The target is 5-formyltetrahydrofolate cyclo-ligase from Bacillaceae.

Target sequence: MVTKRDIRDEVSGKLESMSDEEWRGWSKEIAKHLISSSLWKRAEVLALTISRGKEVDTYFLIETAWKQGKKVVVPRTNFKNREMAFYELTSFDQLEDGPYNLKEPNLRRCSAIDPKKIELVIVPGLAFDKNGSRLGFGGGFYDRFLPQTKAQRIALAFPCQIVPLVPTEPHDCLIDHIINPDGFLS

Starting nanobody, numbered sequentially along the chain: EVQLVESGGGVVQPGRSLRLSCAASGFTFSKRDMHWVRQAPGKGLEWIGNIWVGGSTDYNPSLKSLVTISRDDSTNTLYLQMNSLRAEDTAIYYCARFYASMLPFLEELRREGSWGKGTLVTVSS

Structure prediction before any mutation:
């Protein structure tokens, strides 16, 4: 039986060893599929993460959303109470270094958003399966947040992040759509 | 089988320097990011820093001036150089292998990632 640890070890290794060229090329293809979708075109308030390392690049998505007049909101986390809130970002200059080298919105410069206004959420994760199950990075933050909104839940995934089956817990939230470099999975 | 074995700990006087080593086996070391983490007596885990595939490094801002992480991919060895040691640097020092995006969740990572058993550093006169 494949465990969560087995999946984390295998997928992490593949992500860490990905070349910069593969990372850039696949991130571009994923962004193209998302930006051309009706989900993206209809959404005016988008929640995205600030990508780092070998995560699917979100900087281009954020810039594109701004150029199209869309509102971009990004997370800030409180690790003590395991809560997460989203704040409007209008420039990358509004980011500051947070705990654990996270880039987070500067609260003196950014306004919080009502979660009910979010229409599309890019949900981070280490691995996903075709049933919409997600293996997160830990802490359960998105599983606690996602019930607060009716936003479409989208995962962006490199090929190595799609696995046959993600072991799940009863309260894990499902992803509505998964996009890899080849397009939407169904 | 993944194994991470720290060495180089011991008792050291304040103001001195110490170099820790971590011998890695059971995986392709050169293709993995590596971390140093410590735990002082009665305290939680504190991330020290990491070294990426390719050799660049990131550090906990509070420790950046005191530590240097390096790796030797030909010997599968991770190093931590610590300078100007203080009593508050007394801790068990672990090398660990985990994906960087999991860093905010160190306590969960202790059960999920690959960690050494640690080496004790005691800074005492």
């Amino acid at each position: 039986m494949v465990t969560k640890r087995d999946i984390r070890d295998e997928v992490s290794g593949k992500l860490e060893s990905m070349s910069d060229e593969e990372w850039r090329g696949w991130s571009k293809e994923i962004a193209k599929h998302l930006i051309s979708s009706s989900l993206w075109k209809r959404a005016e308030v988008l929640a995205l993460t600030i990508s780092r390392g070998k995560e699917v690049d979100t900087y281009f998505l954020i810039e594109t959303a701004w150029k199209q007049g869309k509102k971009v909101v990004v997370p800030r986390t409180n690790f003590k109470n395991r809560e997460m809130a989203f704040y409007e970002l209008t420039s990358f200059d509004q980011l500051e270094d947070g705990p654990y080298n996270l880039k987070e919105p500067n609260l003196r410069r950014c306004s919080a958003i009502d979660p009910k206004k979010i229409e599309l959420v890019i949900v981070p994760g280490l691995a996903f399966d075709k049933n919409g199950s997600r293996l997160g990075f830990g802490g359960g933050f998105y599983d606690r947040f996602l019930p607060q909104t009716k936003a479409q839940r989208i995962a962006l995934a490199f090929p190595c992040q799609i696995v046959p089956l993600v072991p799940t817990e009863p309260h894990d939230c499902l992803i509505d759509h998964i996009i890899n470099p080849d397009g939407f999975l169904s | 089988e993944v194994q991470l074995v720290e060495s180089g700990g011991g008792v050291v006087q304040p103001g001195r320097s110490l170099r820790l080593s971590c011998a890695a086996s059971g995986f392709t070391f050169s293709k993995r990011d590596m971390h140093w983490v410590r735990q002082a007596p009665g305290k939680g885990l504190e991330w020290i820093g990491n070294i990426w595939v390719g050799g660049s490094t990131d550090y906990n801002p509070s420790l950046k001036s005191l530590v240097t992480i390096s790796r030797d991919d030909s010997t599968n060895t991770l190093y931590l150089q610590m300078n100007s040691l203080r009593a508050e640097d007394t801790a068990i020092y672990y090398c660990a292998r985990f994906y960087a995006s999991m860093l905010p969740f160190l306590e969960e990572l202790r059960r999920e990632g690959s960690w050494g058993k640690g080496t004790l550093v005691t800074v005492s006169s």

All structures and the effects of every sequence change are computed, not measured.

## Candidate 1: R32K

In the R32K variant, the predicted interaction with the target is greatly weakened relative to the starting design. Binder R32, in CDR1, rests against G13 and E16 of a target helix and forms a salt bridge with E16. The lysine variant has no reliable pose, which suggests that positive charge cannot substitute for arginine's reach or flat guanidinium group. The starting design remains the incumbent, the best design so far, on which each candidate is built.

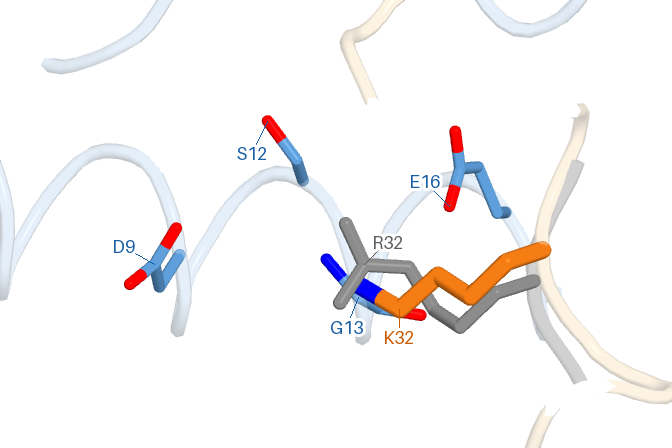
Binder R32K beside target D9, S12, G13 and E16, with the old side chain gray, the new one orange and target residues blue. Here and below, any dashes link polar atoms that lie close in one sampled model; the text goes by what most predictions agree on, which may be fewer bonds.

## Candidate 2: R32G and P104N

The predicted affinity of the variant carrying R32G and P104N decreases sharply. Glycine removes the arginine side chain, while asparagine puts a polar amide in CDR3 where proline meets the target's hydrophobic F79, Y100 and L102. The complex cannot be modelled with confidence, and either replacement could be responsible.

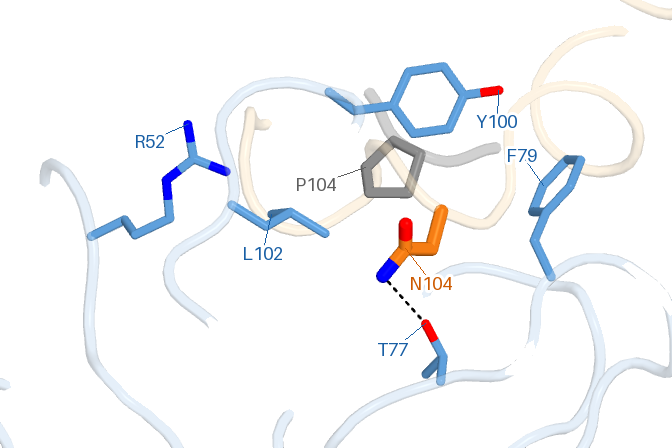
Binder P104N among target R52, T77, F79, Y100 and L102.

## Candidate 3: E112D

According to the prediction, E112D leaves binding essentially unaffected. This CDR3 residue gives up its salt bridge with target R8 and instead makes a backbone hydrogen bond to target R5. The exchange may roughly balance, and the incumbent stands.

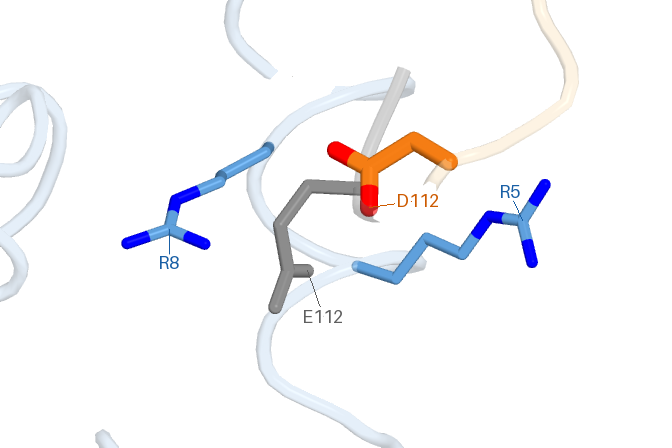
Binder E112D beside target R5 and R8.

## Candidate 4: W52K

Relative to the incumbent, W52K is expected to benefit binding. Neither tryptophan nor lysine at this CDR2 position contacts the target consistently. Elsewhere, binder R32 gains a hydrogen bond to the backbone of target D9 and loses its packing against E16. These shifts do not clearly explain the gain. W52K is carried forward.

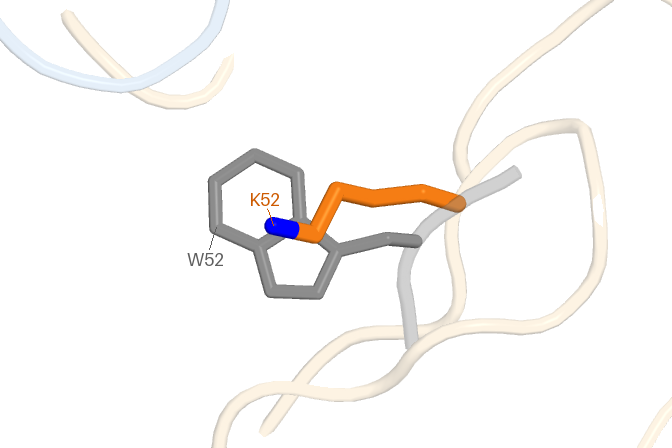
Binder W52K, with no target residue close enough to be drawn.

## Candidate 5: D58S and F98G

D58S and F98G yield a binder predicted to grip the target far less firmly than the incumbent. Beforehand, D58 in CDR2 only grazes target N101, and F98 in CDR3 scarcely reaches target E16. Such marginal contacts do not explain why the variant lacks a dependable pose. Glycine may loosen CDR3, but the replacements are not tested separately.

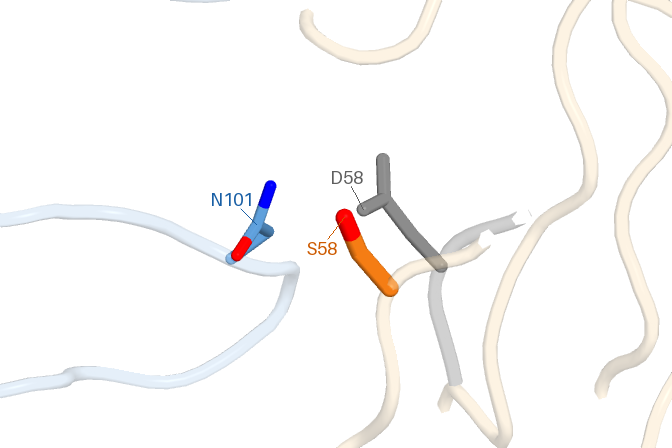
Binder D58S beside target N101.

## Candidate 6: R32H and D33Q

Modelling R32H with D33Q suggests much poorer binding. In the incumbent, binder R32 engages target D9, G13 and E16, while binder D33 lies against E16 and makes a backbone hydrogen bond to it despite their like charges. Altering both neighbours probably disturbs the fit of CDR1 to the helix, although no trustworthy pose is available to show how.

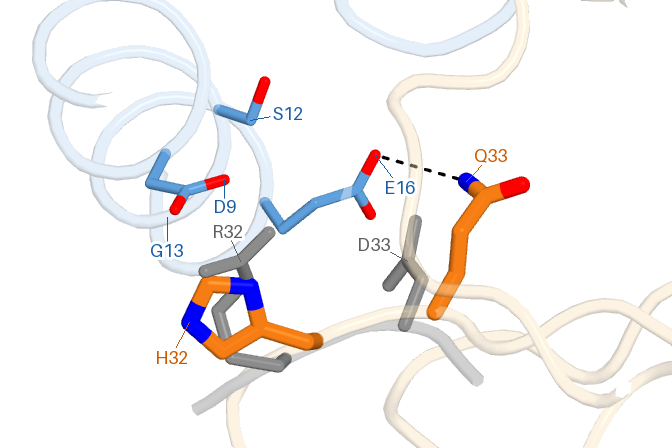
Binder R32H and D33Q beside target D9, S12, G13 and E16.

## Candidate 7: R32E

In the R32E variant, the computed interaction is severely weakened. A carboxylate replaces the positive group that pairs with target E16, and the binder can no longer be placed reliably. Repulsion from target D9 and E16 may contribute, but lysine also fares badly, so the loss of arginine itself is the likelier common cause.

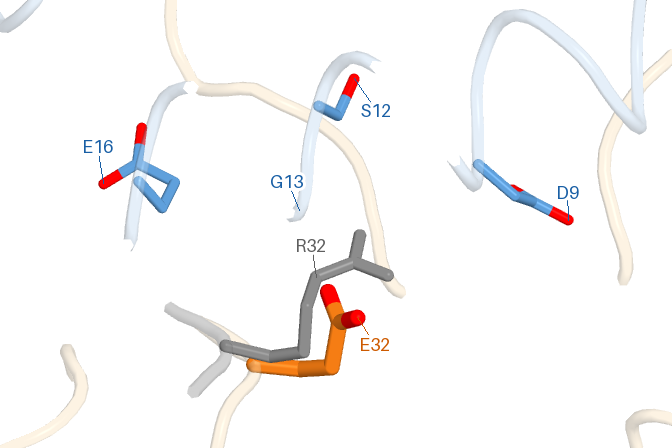
Binder R32E near target D9, S12, G13 and E16.

## Candidate 8: K31S

The K31S variant's predicted affinity is roughly maintained. Lysine at this CDR1 position leans on target S17, whereas serine only brushes G13, E16 and S17. The lysine contact therefore appears dispensable, and the incumbent is retained.

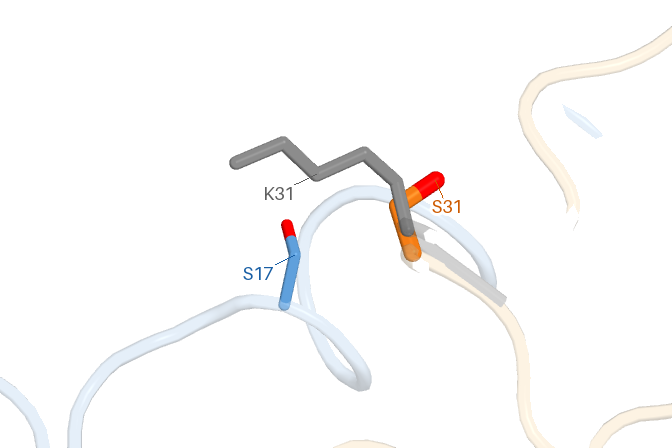
Binder K31S beside target S17.

## Candidate 9: R32H

According to the prediction, R32H alone greatly decreases binding. Histidine still lies against target G13, but loses the salt bridge with E16 and the hydrogen bond to the D9 backbone. Its shorter, mostly neutral side chain seems poorly suited to this acidic helix. A new hydrogen bond from binder E108 to the backbone of target G139 does not compensate.

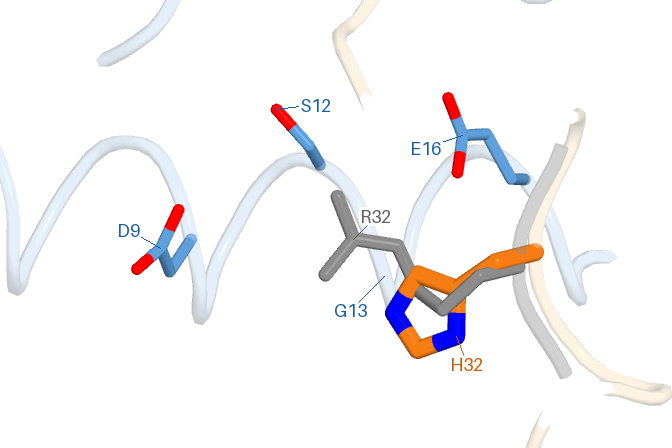
Binder R32H beside target D9, S12, G13 and E16.

## Candidate 10: Y99F and E112D

Together, Y99F and E112D are expected to be highly beneficial for binding relative to the incumbent. F99, in CDR3, keeps the tyrosine's contacts with target S12, L15, E16, L126 and F137, and adds K54. Binder D112 retains the glutamate's current links to target R5 and R8. Nearby, binder P104 gains contact with target L102, and binder E108 settles against target G138 and hydrogen-bonds to the G139 backbone.

Because E112D alone is neutral in an earlier background, Y99F is the likelier source of the gain. Removing the hydroxyl may spare the cost of burying a polar group in a partly hydrophobic site. Both replacements are carried forward.

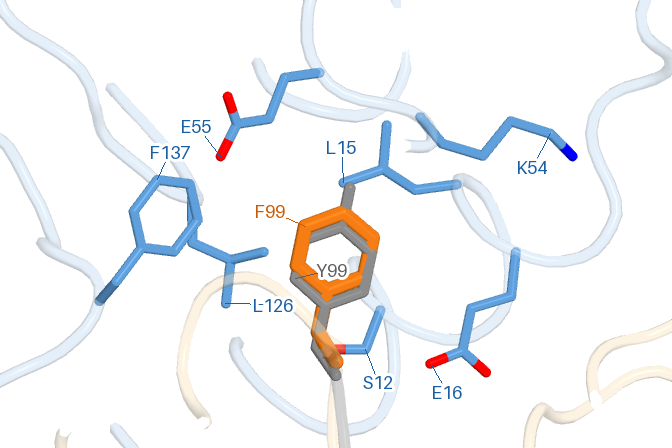
Binder Y99F among target S12, L15, E16, K54, E55, L126 and F137.

## Candidate 11: R32H

Applied to the new incumbent, R32H yields a binder predicted to grip the target much less firmly. Arginine here engages target D9, S12, G13 and E16, of which histidine keeps only G13. Binder D112 also loses its backbone hydrogen bond to target R5. The revised CDR3 apparently does not relieve the dependence on arginine.

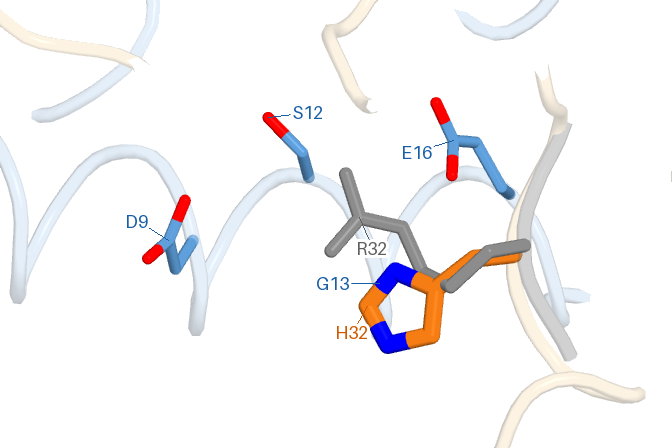
Binder R32H with target D9, S12, G13 and E16.

## Candidate 12: R32A and S101K

Modelling R32A with S101K suggests far poorer binding. Alanine cannot reproduce the arginine's salt bridge, and lysine replaces a small CDR3 serine that hydrogen-bonds to target E55 and sits against F137. Lysine could be too bulky there despite the nearby acid. However, no credible pose emerges, and losing binder R32 could alone account for the result.

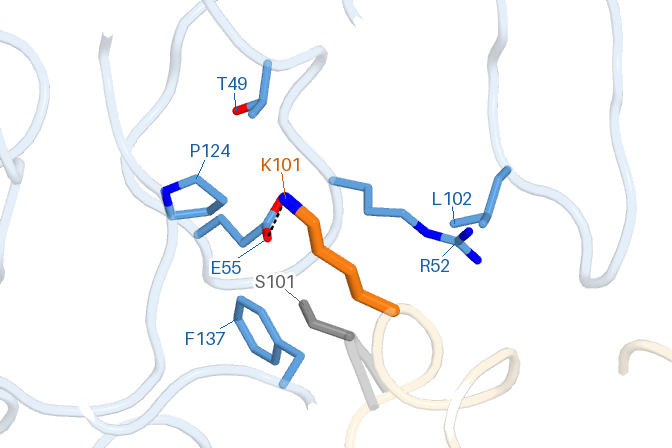
Binder S101K among target T49, R52, E55, L102, P124 and F137.

## Candidate 13: D33S

In the D33S variant, the predicted interaction is greatly weakened. Serine removes the like-charge pairing with target E16 and keeps the backbone hydrogen bond, but no longer packs against that residue. Binder V53 also loses contact with target E16, as does binder F99 with target S12 and L126. Aspartate may thus organize the surrounding loops in a way that outweighs its electrostatic cost.

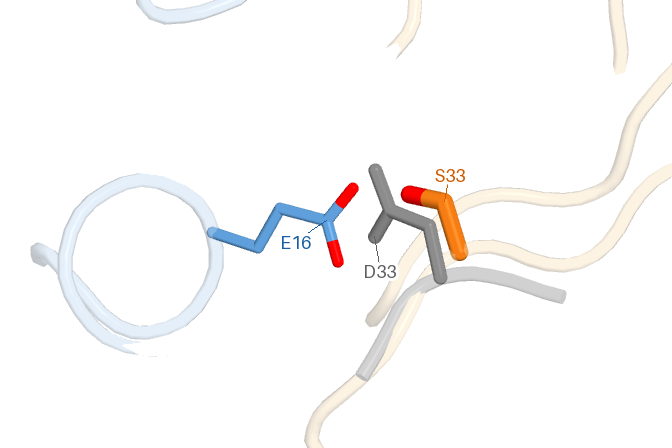
Binder D33S beside target E16.

## Candidate 14: G113E

The G113E variant's predicted affinity increases. Glycine at this CDR3 position hardly reaches target R5, whereas glutamate lies against it and forms a salt bridge with R8. Adding an acid beside these helical arginines appears to outweigh both its proximity to target D9 and the loss of the hydrogen bond from binder R32 to the D9 backbone. G113E is carried forward.

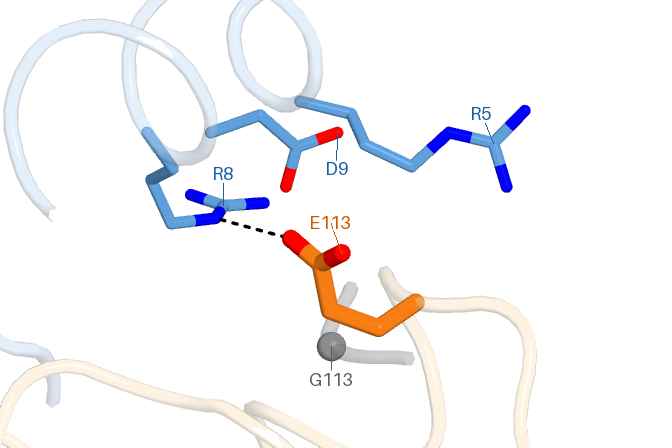
Binder G113E beside target R5, R8 and D9.

## Candidate 15: R32H and D33R

According to the prediction, R32H with D33R sharply decreases binding. Both original residues contact target E16, and an arginine at binder position 33 might in principle restore the salt bridge lost at 32. The variant has no convincing pose, however, which suggests that the arginine cannot simply move along the loop.

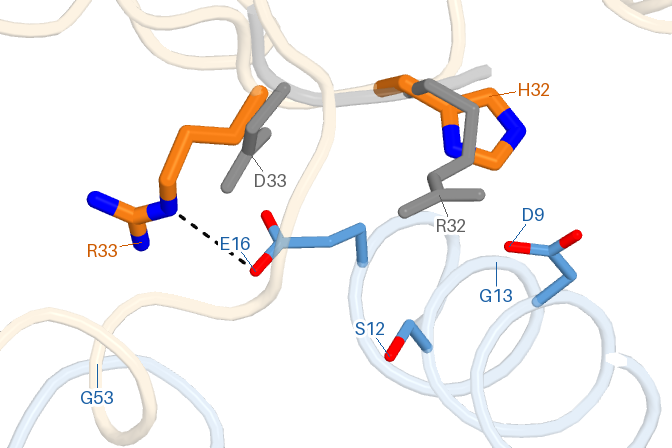
Binder R32H and D33R near target D9, S12, G13, E16 and G53.

## Candidate 16: R32H

Relative to the incumbent carrying G113E, R32H is expected to be detrimental to binding. Histidine again touches only target G13, giving up the packing against S12 and E16 along with the salt bridge. The penalty is clear but smaller than before, perhaps cushioned by new packing of binder K31 against target S17 and of binder R97 against target D9.

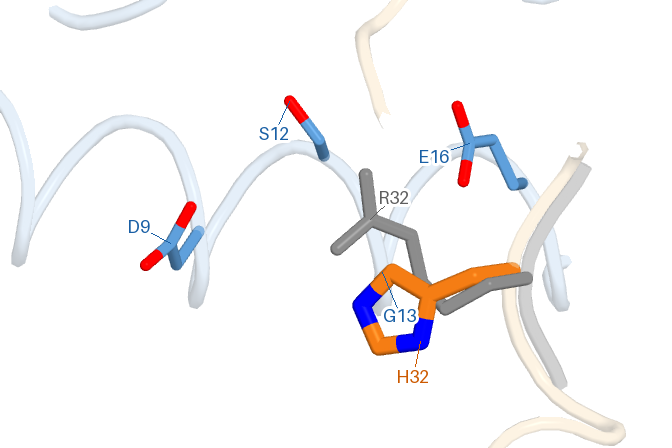
Binder R32H near target D9, S12, G13 and E16.

## Candidate 17: D112E

The reversion D112E yields a binder predicted to grip the target about as firmly as the incumbent. Either acid forms a salt bridge with target R8, and with glutamate, binder L109 also contacts that arginine. This indifference to side-chain length supports attributing the gain in candidate 10 to Y99F. The incumbent keeps D112.

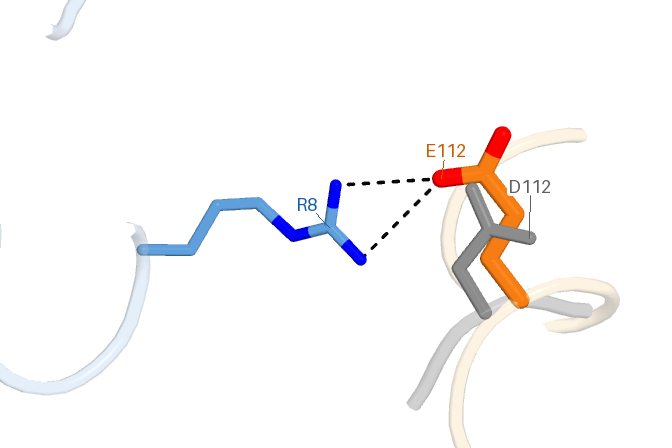
Binder D112E beside target R8.

## Candidate 18: F98R

Modelling F98R suggests much poorer binding. Binder F98 makes only glancing contact with target E16, so its contacts do not explain why the arginine variant cannot be positioned reliably. Together with the candidate containing F98G, this suggests that the aromatic ring supports the conformation of CDR3.

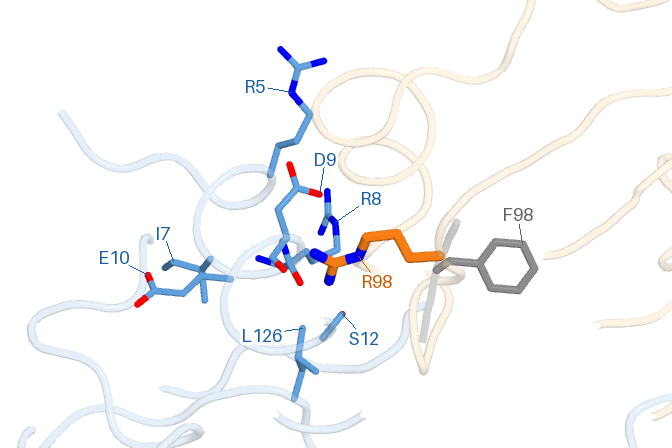
Binder F98R, laid onto the earlier design's pose, near target R5, R8, D9, S12 and L126.

## The resulting design

The best design overall carries W52K, Y99F, E112D and G113E. It is predicted to bind far better than the starting nanobody, and its interface is modelled with confidence.

Final sequence: EVQLVESGGGVVQPGRSLRLSCAASGFTFSKRDMHWVRQAPGKGLEWIGNIKVGGSTDYNPSLKSLVTISRDDSTNTLYLQMNSLRAEDTAIYYCARFFASMLPFLEELRRDESWGKGTLVTVSS

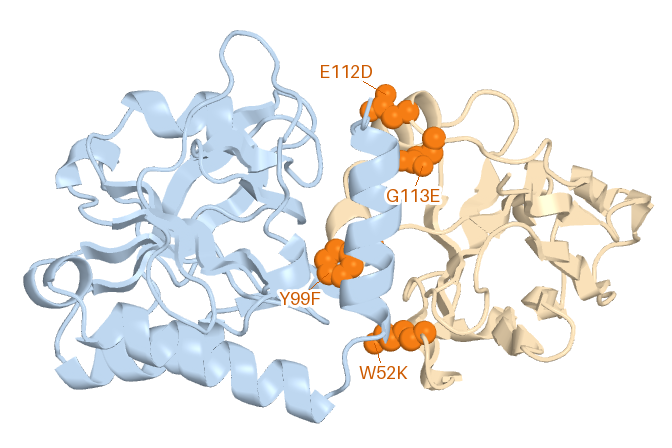
The whole final complex, with the target pale blue, the binder pale orange and side chains that differ from the start as orange spheres.

Against the target helix bearing S12, G13 and E16, the predictions favor arginine at binder position 32 and aspartate at 33. They prefer phenylalanine to tyrosine at binder position 99, beside target L15, L126 and F137. Near target R5 and R8, they favor glutamate at binder position 113 and accept either acid at 112. Lysine is preferred to tryptophan at binder position 52, for reasons the contacts leave unclear.

CDR3 carries most of the remaining modelled interface. Binder M102, L103, P104 and F105 cover a hydrophobic surface that includes target F79, Y100, L102, F137 and F141, while binder R97, A100, S101 and E108 make polar contacts with target D9, R52, E55 and G139, respectively. None of these binder residues is replaced alone, so the case for keeping their chemistry rests mainly on the modelled structure.

The predictions disfavor every tested replacement of binder R32, even lysine. They also caution against removing binder D33 merely because it sits near a like charge, or binder F98 merely because it makes little contact with the target.